# Side-chain changes in an antibody Fv designed against a YgiT-type zinc finger protein

Target, a YgiT-type zinc finger protein from Pseudomonadota: MKCPVCGSADLVREKRDMPFTYREQTTVITEVGADWCNACGEALTDPEQSERVMAAIKRFRLQVDAG

Starting Fv: VH: QVQLVQSGAEVKKPGASVKVSCKGSGYNFRDYFIHWVRQAPGQRLEWIGEIAVGLGDAKYNQKFKGRVTLTVDISASTAYMELSSLRSEDTAVYYCARSSIFSNRGMGIWGQGTLVTVSS VL: DVVMTQSPLSLPVTPGEPASISCRSSQSLVDNVGYNFLNWYLQKPGQSPQLLIYGASNRASGVPDRFSGSGSGTDFTLKISRVEAEDVGVYYCMQSLYYPHTFGQGTKVEIK

This is the structural model for those sequences.
């Protein structure tokens, strides 16, 4: 399936570690299951993975802001 | 096709407020940051703030301290920027733009812009 | 705030010739894993900005290969190997590592 965002590449279904940077600090969210686009970096996740990733981001931003 | 469609042009008096909408169409609206960027006539682009749509959590440029509020309505796939206590210096085109939470790849999709004119 | 400084601010070019735009930041834009939070946008006349380059050197989807970005830390360059008429507009660099995110002044590229 072509990436619905960029149209430039086929999606790859797999788990990937996802780095996320906030205020010069970086965390890694492990084993994010999605259909990934290698061309534009978009990912299509299911609701469970989306919620897990969003929760991890929220925790990380709170930790960084507290320190 | 992924796109952001903004509300129409507005004319306001000093001291009023304006609320610009930005409706997304496409996939996974919650998995993005929506940024707001403005451009006064002849001036550079200026970042106003961003909201993490899935979290409802916003970060603001301190220059707009207390005057800007970013919100989202996920069920309507729409983000909003409200700017209060308008001044003539706030006359600008206001853009919404989105970036993916899954990558550090910048603002890949932009709205068409909304002209806000503040005149007495 | 991180100051982004572009040069030149006006760049008249002849079609088919190369063009180069410099962007300097007042602070390093690299994070602790080596990613540069420097993007380039083009605003064509009467249009919204469009993303050209992300991470200092990566072309966004659909961007022609005549555009290339380079640099790291505080010094960045956008190059157009052969300028075409459709490339006219204002080019902005933007940093997204520090809050608030900030843009350069813009470089107006026009045909002479």

The site on the target spans a strand region from Met18 to Thr26, a loop and strand around Cys40 and Glu42, and a helical face from Ser50 to Asp65. Binder residues are labelled VH or VL, and unlabelled residues belong to the target. Numbering is sequential along each chain and follows no antibody scheme. All structures and effects are computed predictions, and real binding may differ.

## Trial 1

The variant combining VH Arg105→Gly and VL Tyr98→Leu is predicted to bind far worse than the starting design. Originally, VH Arg105 hydrogen-bonds to the backbone of Ala39 and Cys40, and VL Tyr98 rests against Glu24. The variant cannot be placed reliably on the target, so its contacts are unknown. The starting Fv remains the working design.

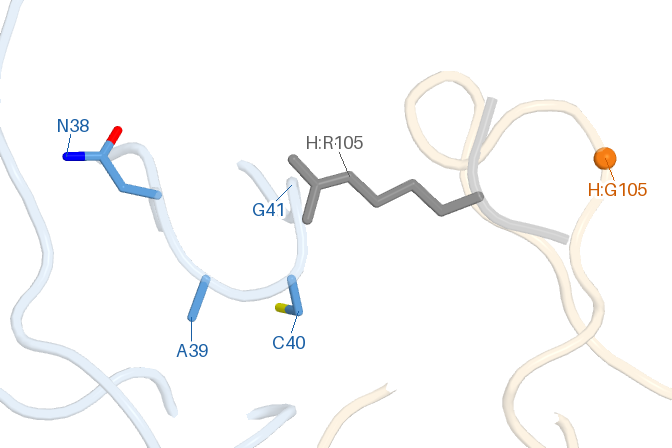
VH Arg105→Gly overlaid on the earlier pose, with the old side chain gray, the new residue orange and target Asn38 to Gly41 blue. Dashes in these pictures mark polar contacts in a single prediction; the text follows the consensus of the predictions, so the two can differ.

## Trial 2

With VH Arg105→Lys in place, predicted binding falls. Lysine at this CDR-H3 position still engages Cys40 but loses the Ala39 hydrogen bond and the packing against Gly41. Positive charge alone seems insufficient, perhaps because arginine's broad guanidinium group can bridge neighbouring backbone carbonyls. Arginine stays.

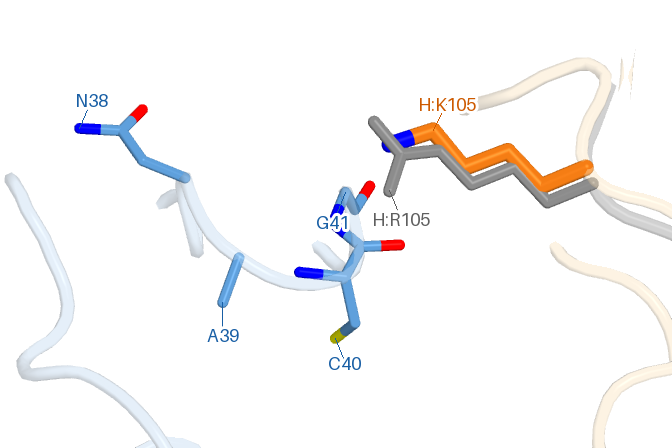
VH Arg105→Lys beside target Ala39, Cys40 and Gly41.

## Trial 3

Together, VH Arg30→Ala and VL Phe37→His are expected to make the binder less sticky toward the target. VH Arg30 only grazes Ser50 and Met54, and alanine still brushes Met54. VL His37 lies against Thr21 as phenylalanine does, but nearby VL Asn32 loses its hydrogen bond to Thr26. Either change could be responsible, and both are dropped.

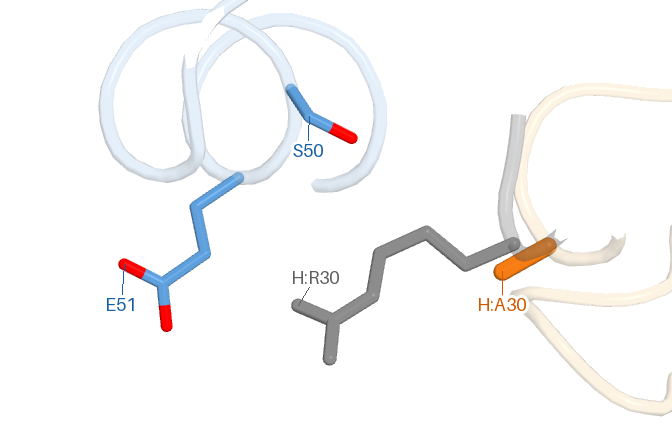
VH Arg30→Ala near target Ser50 and Glu51.

## Trial 4

The computed effect of VL Asp31→His on binding is negative. This CDR-L1 aspartate hydrogen-bonds to Thr21 and Thr26, whereas histidine bonds to the Glu24 backbone. VL Val33 also loses contact with Thr26, so a looser hold on that threonine may explain the decline. The change is not kept.

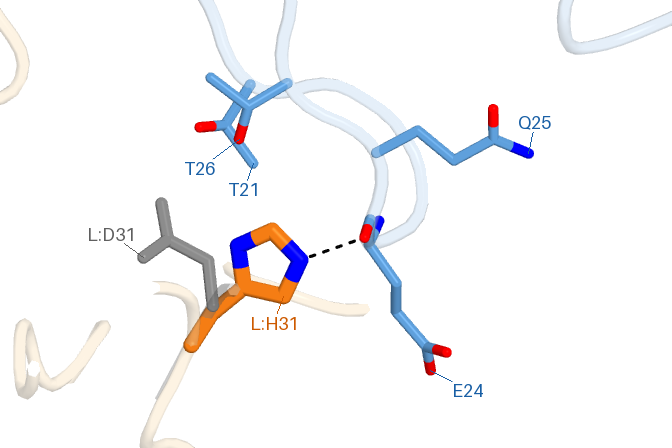
VL Asp31→His among target Thr21, Glu24 and Thr26.

## Trial 5

The likely effect of VL Tyr98→Leu alone is stronger predicted binding. Both side chains pack against Glu24 from CDR-L3, so the contacts do not explain the gain. The result does point to VH Arg105→Gly as the damaging change in trial 1. VL Leu98 enters the working design.

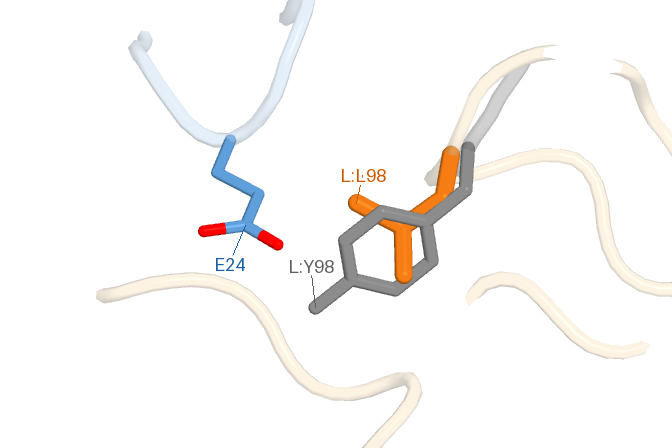
VL Tyr98→Leu next to target Glu24.

## Trial 6

VH Ser100→Gln, VH Gly106→Ala and VL Asn32→Asp give a large predicted impairment. Glancing contacts become hydrogen bonds, from VH Gln100 to Glu42 and from VL Asp32 to Glu24 and Thr26. VH position 106 has no stable target contact before or after. However, VH Phe102 loses Ala43 and Thr45, and VH Arg105 loses its Ala39 bond, suggesting an unfavorable shift in CDR-H3. All three changes are set aside.

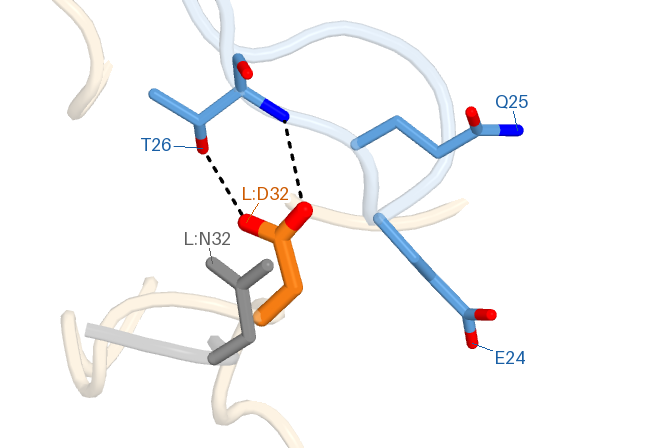
VL Asn32→Asp with target Glu24, Gln25 and Thr26.

## Trial 7

The variant with only VL Asn32→Asp is predicted to bind worse. Where asparagine just brushes Thr26, aspartate hydrogen-bonds to its side chain and backbone, packs against Gln25 and forms a backbone-to-backbone bond with Glu24. These added contacts do not account for the loss, though removing water from a carboxylate may cost more than they return here. The working design is unchanged.

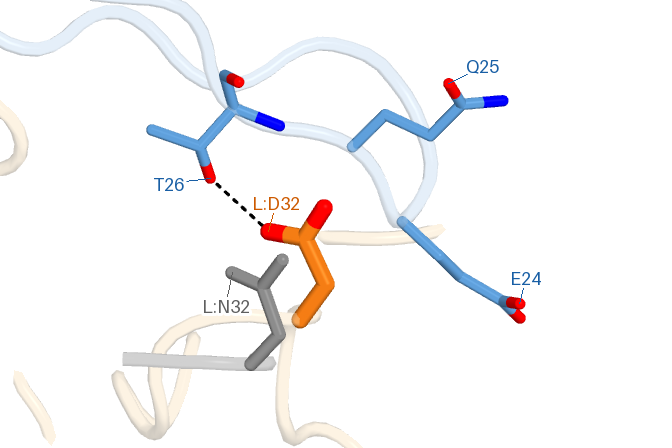
VL Asn32→Asp alongside target Glu24 to Thr26.

## Trial 8

With VH Tyr27→Arg and VH Asp57→Ser in place, modelled binding falls. VH Tyr27 packs against Pro4 and Leu44, a nonpolar patch that arginine does not engage, and VH Tyr32 also loses Glu42. VH position 57 only skims Arg61 with either side chain. Lost aromatic packing is a plausible cause, although the changes are not tested separately. Neither is retained.

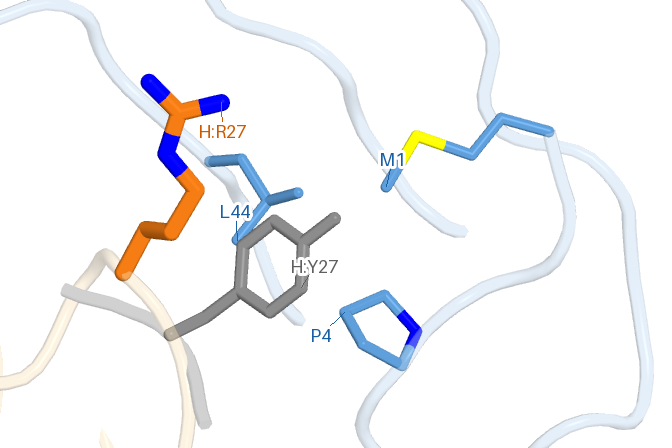
VH Tyr27→Arg near target Met1, Pro4 and Leu44.

## Trial 9

VH Gly108→His leaves the binder no more or less sticky in the prediction. Glycine makes no lasting target contact, and histidine only just reaches Val5. This CDR-H3 position appears peripheral, and glycine stays.

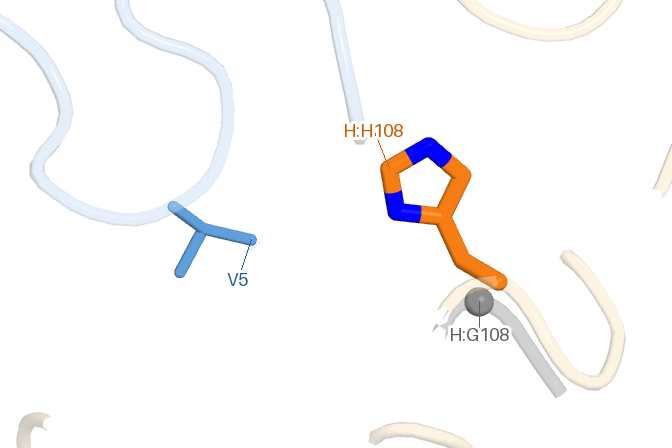
VH Gly108→His near target Val5.

## Trial 10

The predicted effect of VH Ala52→Leu, VH Ser100→Gln and VL Asn32→Asp on binding is positive. In CDR-H2, alanine scarcely reaches Met54, while leucine packs against Met54 and Ile57 on the helix. VH Gln100 bonds to Glu42 and VL Asp32 engages Glu24 to Thr26, although VH Phe102 and VH Arg105 give up some packing.

This variant differs from that of trial 6 both in carrying VH Leu52 and in retaining VH Gly106. Better hydrophobic coverage of the helix is therefore a reasonable but unproven explanation. All three changes join the working design.

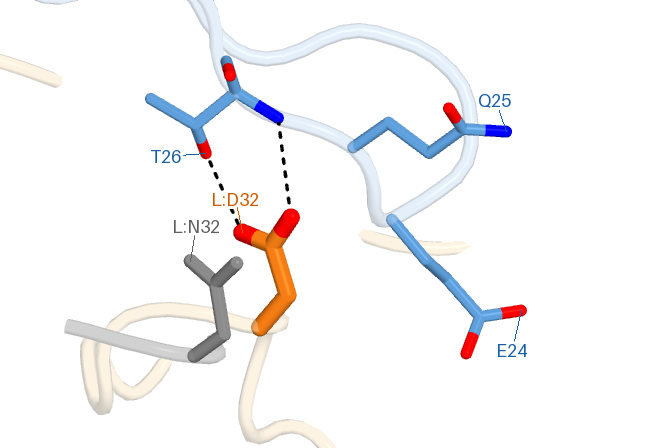
VL Asn32→Asp facing target Glu24, Gln25 and Thr26.

## Trial 11

The expected effect of VH Gly56→Arg with VL Asp31→Asn is that binding gets stronger. Neither residue at VH position 56 holds a target contact. VL Asn31 preserves the hydrogen bonds to Thr21 and Thr26, while VL Asp32 gains packing against Thr26 and VH Arg105 regains Gly41. A neutral amide may ease repulsion near VL Asp32 and target Glu24, but either change could contribute. Both are carried forward.

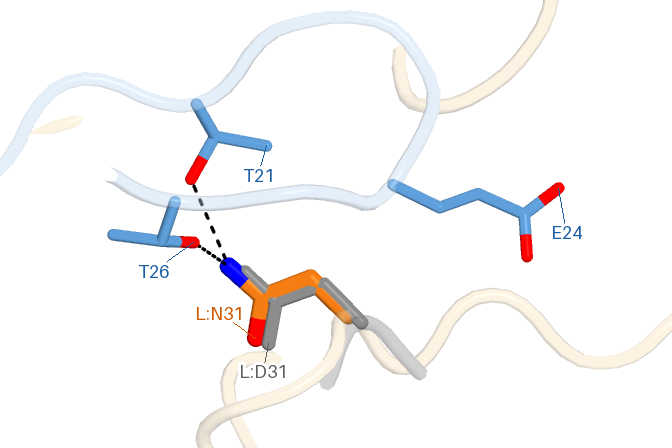
VL Asp31→Asn among target Thr21, Glu24 and Thr26.

## Trial 12

VH Phe102→Tyr with VL Val33→Ile is a probable wash for predicted binding. VH Phe102 sits among hydrophobic Met18, Ile29, Val32, Trp36 and Val53. Tyrosine keeps Met18 and Trp36 but trades the rest for Pro19 and a hydrogen bond to the Gly41 backbone, while VH Arg105 loses packing. VL Ile33 meets Thr26 as valine does. Gains and losses may cancel, and neither change is adopted.

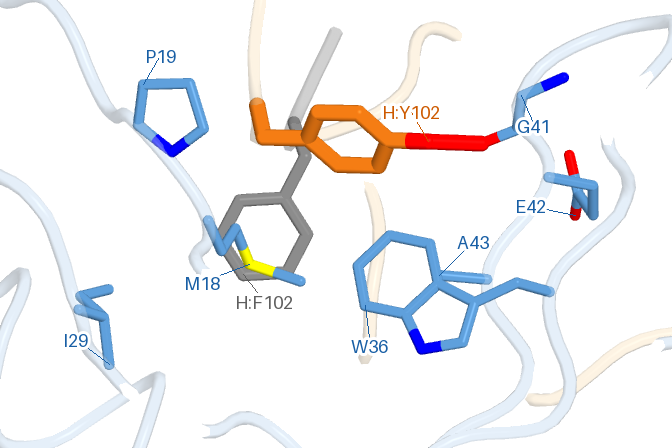
VH Phe102→Tyr with target Met18, Pro19, Ile29, Trp36 and Gly41.

## Trial 13

The VH Gln100→Ser, VH Arg105→Leu variant is predicted to bind worse. Serine keeps the Glu42 hydrogen bond but lacks the one glutamine now makes to the Cys40 backbone. Leucine's side chain cannot replace arginine's bonds to Ala39 and Cys40, and it merely grazes Cys40. Both changes thus remove donors from the same target loop, which probably explains the decline. Both are discarded.

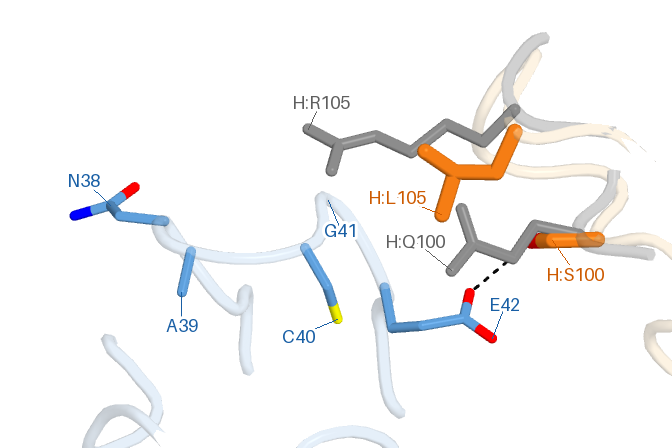
VH Arg105→Leu and VH Gln100→Ser beside target Asn38 to Glu42.

## Trial 14

With VH Asp31→Arg in place, computed binding falls. This CDR-H1 aspartate hydrogen-bonds to Ser50, whereas arginine only lies against it, and VL Asn31 also loses packing with Thr21. A short hydrogen-bond acceptor seems better suited to this end of the helix, and aspartate stays.

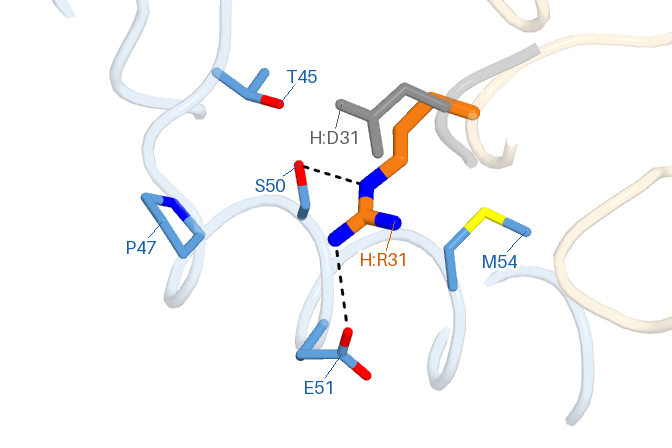
VH Asp31→Arg near target Thr45, Ser50 and Met54.

## Trial 15

VH Tyr32→Ser, VL Asn31→His and VL Asp32→Asn together leave the binder about as sticky in the model. Serine gives up tyrosine's hydrogen bond and packing with Glu42. VL His31 loses Thr21 but bonds to the Glu24 backbone and, unlike in trial 4, to Thr26. VL Asn32 retains only a bond to Thr26. New bonds from VH Asp31 to Thr45 and from VH Gln100 to Gly41 may offset the losses. The working design is unchanged.

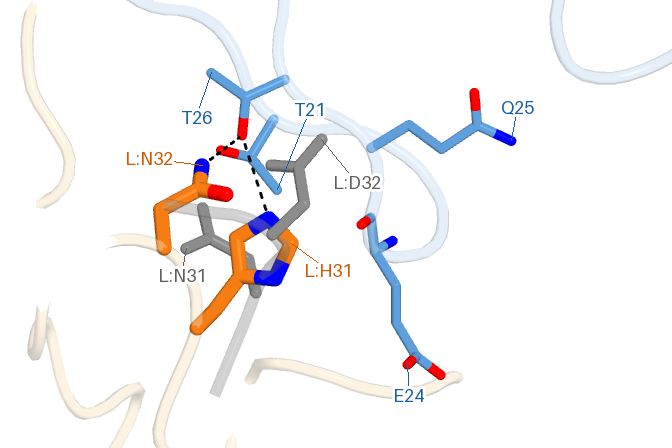
VL Asn31→His and VL Asp32→Asn with target Thr21 and Glu24 to Thr26.

## Trial 16

The modelled effect of VH Asp31→Phe on binding is negative. The ring packs against Thr45, Ser50 and Met54, but the Ser50 hydrogen bond disappears and VH Arg105 loses Gly41. Together with trial 14, this suggests that the polar contact matters more here than added bulk. Aspartate is again retained.

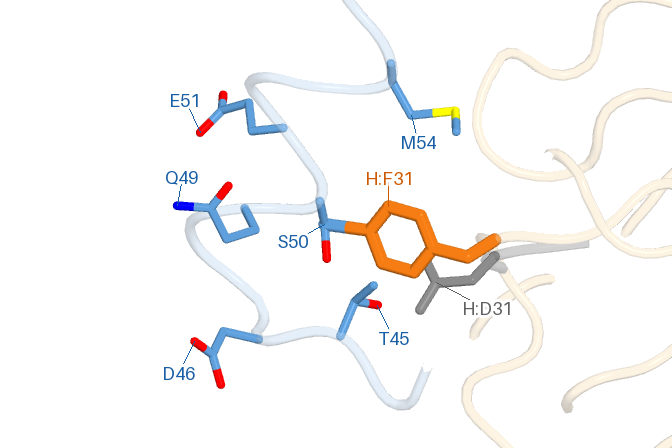
VH Asp31→Phe beside target Thr45, Ser50 and Met54.

## Trial 17

VH Ser103→His is expected to make binding neither stronger nor weaker. Serine lightly touches Met18 and Gly41, while histidine packs against both and bonds to the Gly41 backbone. VH Arg105 loses its own Gly41 packing, so one contact may simply replace another. Serine stays.

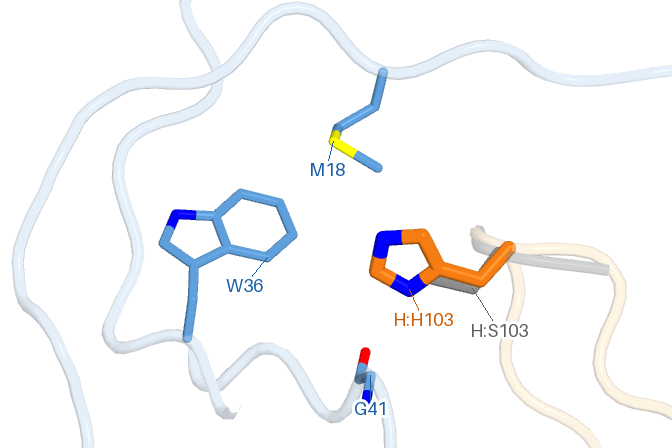
VH Ser103→His near target Met18, Trp36 and Gly41.

## The final design

The best design is the one from trial 11, which is predicted to bind far better than the starting Fv. It carries VH Ala52→Leu, VH Gly56→Arg, VH Ser100→Gln, VL Asp31→Asn, VL Asn32→Asp and VL Tyr98→Leu.

Final Fv: VH: QVQLVQSGAEVKKPGASVKVSCKGSGYNFRDYFIHWVRQAPGQRLEWIGEILVGLRDAKYNQKFKGRVTLTVDISASTAYMELSSLRSEDTAVYYCARSQIFSNRGMGIWGQGTLVTVSS VL: DVVMTQSPLSLPVTPGEPASISCRSSQSLVNDVGYNFLNWYLQKPGQSPQLLIYGASNRASGVPDRFSGSGSGTDFTLKISRVEAEDVGVYYCMQSLLYPHTFGQGTKVEIK

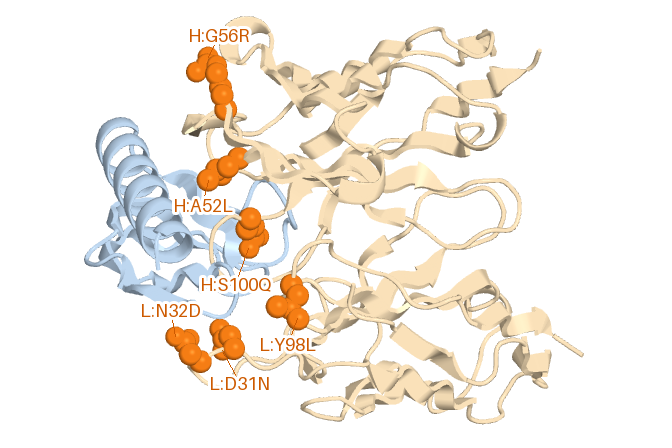
The final complex, with the target pale blue, the binder pale orange and side chains that differ from the start as orange spheres.

## What the target wants from a binder

At the loop around Cys40, the predictions favor long hydrogen-bond donors that reach the backbone. The evidence is clearest for VH Arg105, and VH Gln100 adds a link between Cys40 and Glu42. On the hydrophobic surface they favor nonpolar side chains, with VH Leu52 and VH Leu55 against Met54 and an aromatic ring at VH position 102 against Met18 and Trp36. Beside Ser50 they favor the short acceptor VH Asp31.

Along Thr21 to Thr26, the favored arrangement is the compact polar pair VL Asn31 and VL Asp32, with VL Leu98 against Glu24. That pair depends on context: VL Asp32 is unfavorable when introduced alone, and another combination fares about as well.

The predictions argue against replacing VH Arg105, even with lysine, against bulky residues at VH position 31 and, less certainly, against removing the ring of VH Tyr27. Extra contacts alone do not ensure better predicted binding, particularly when they displace existing ones.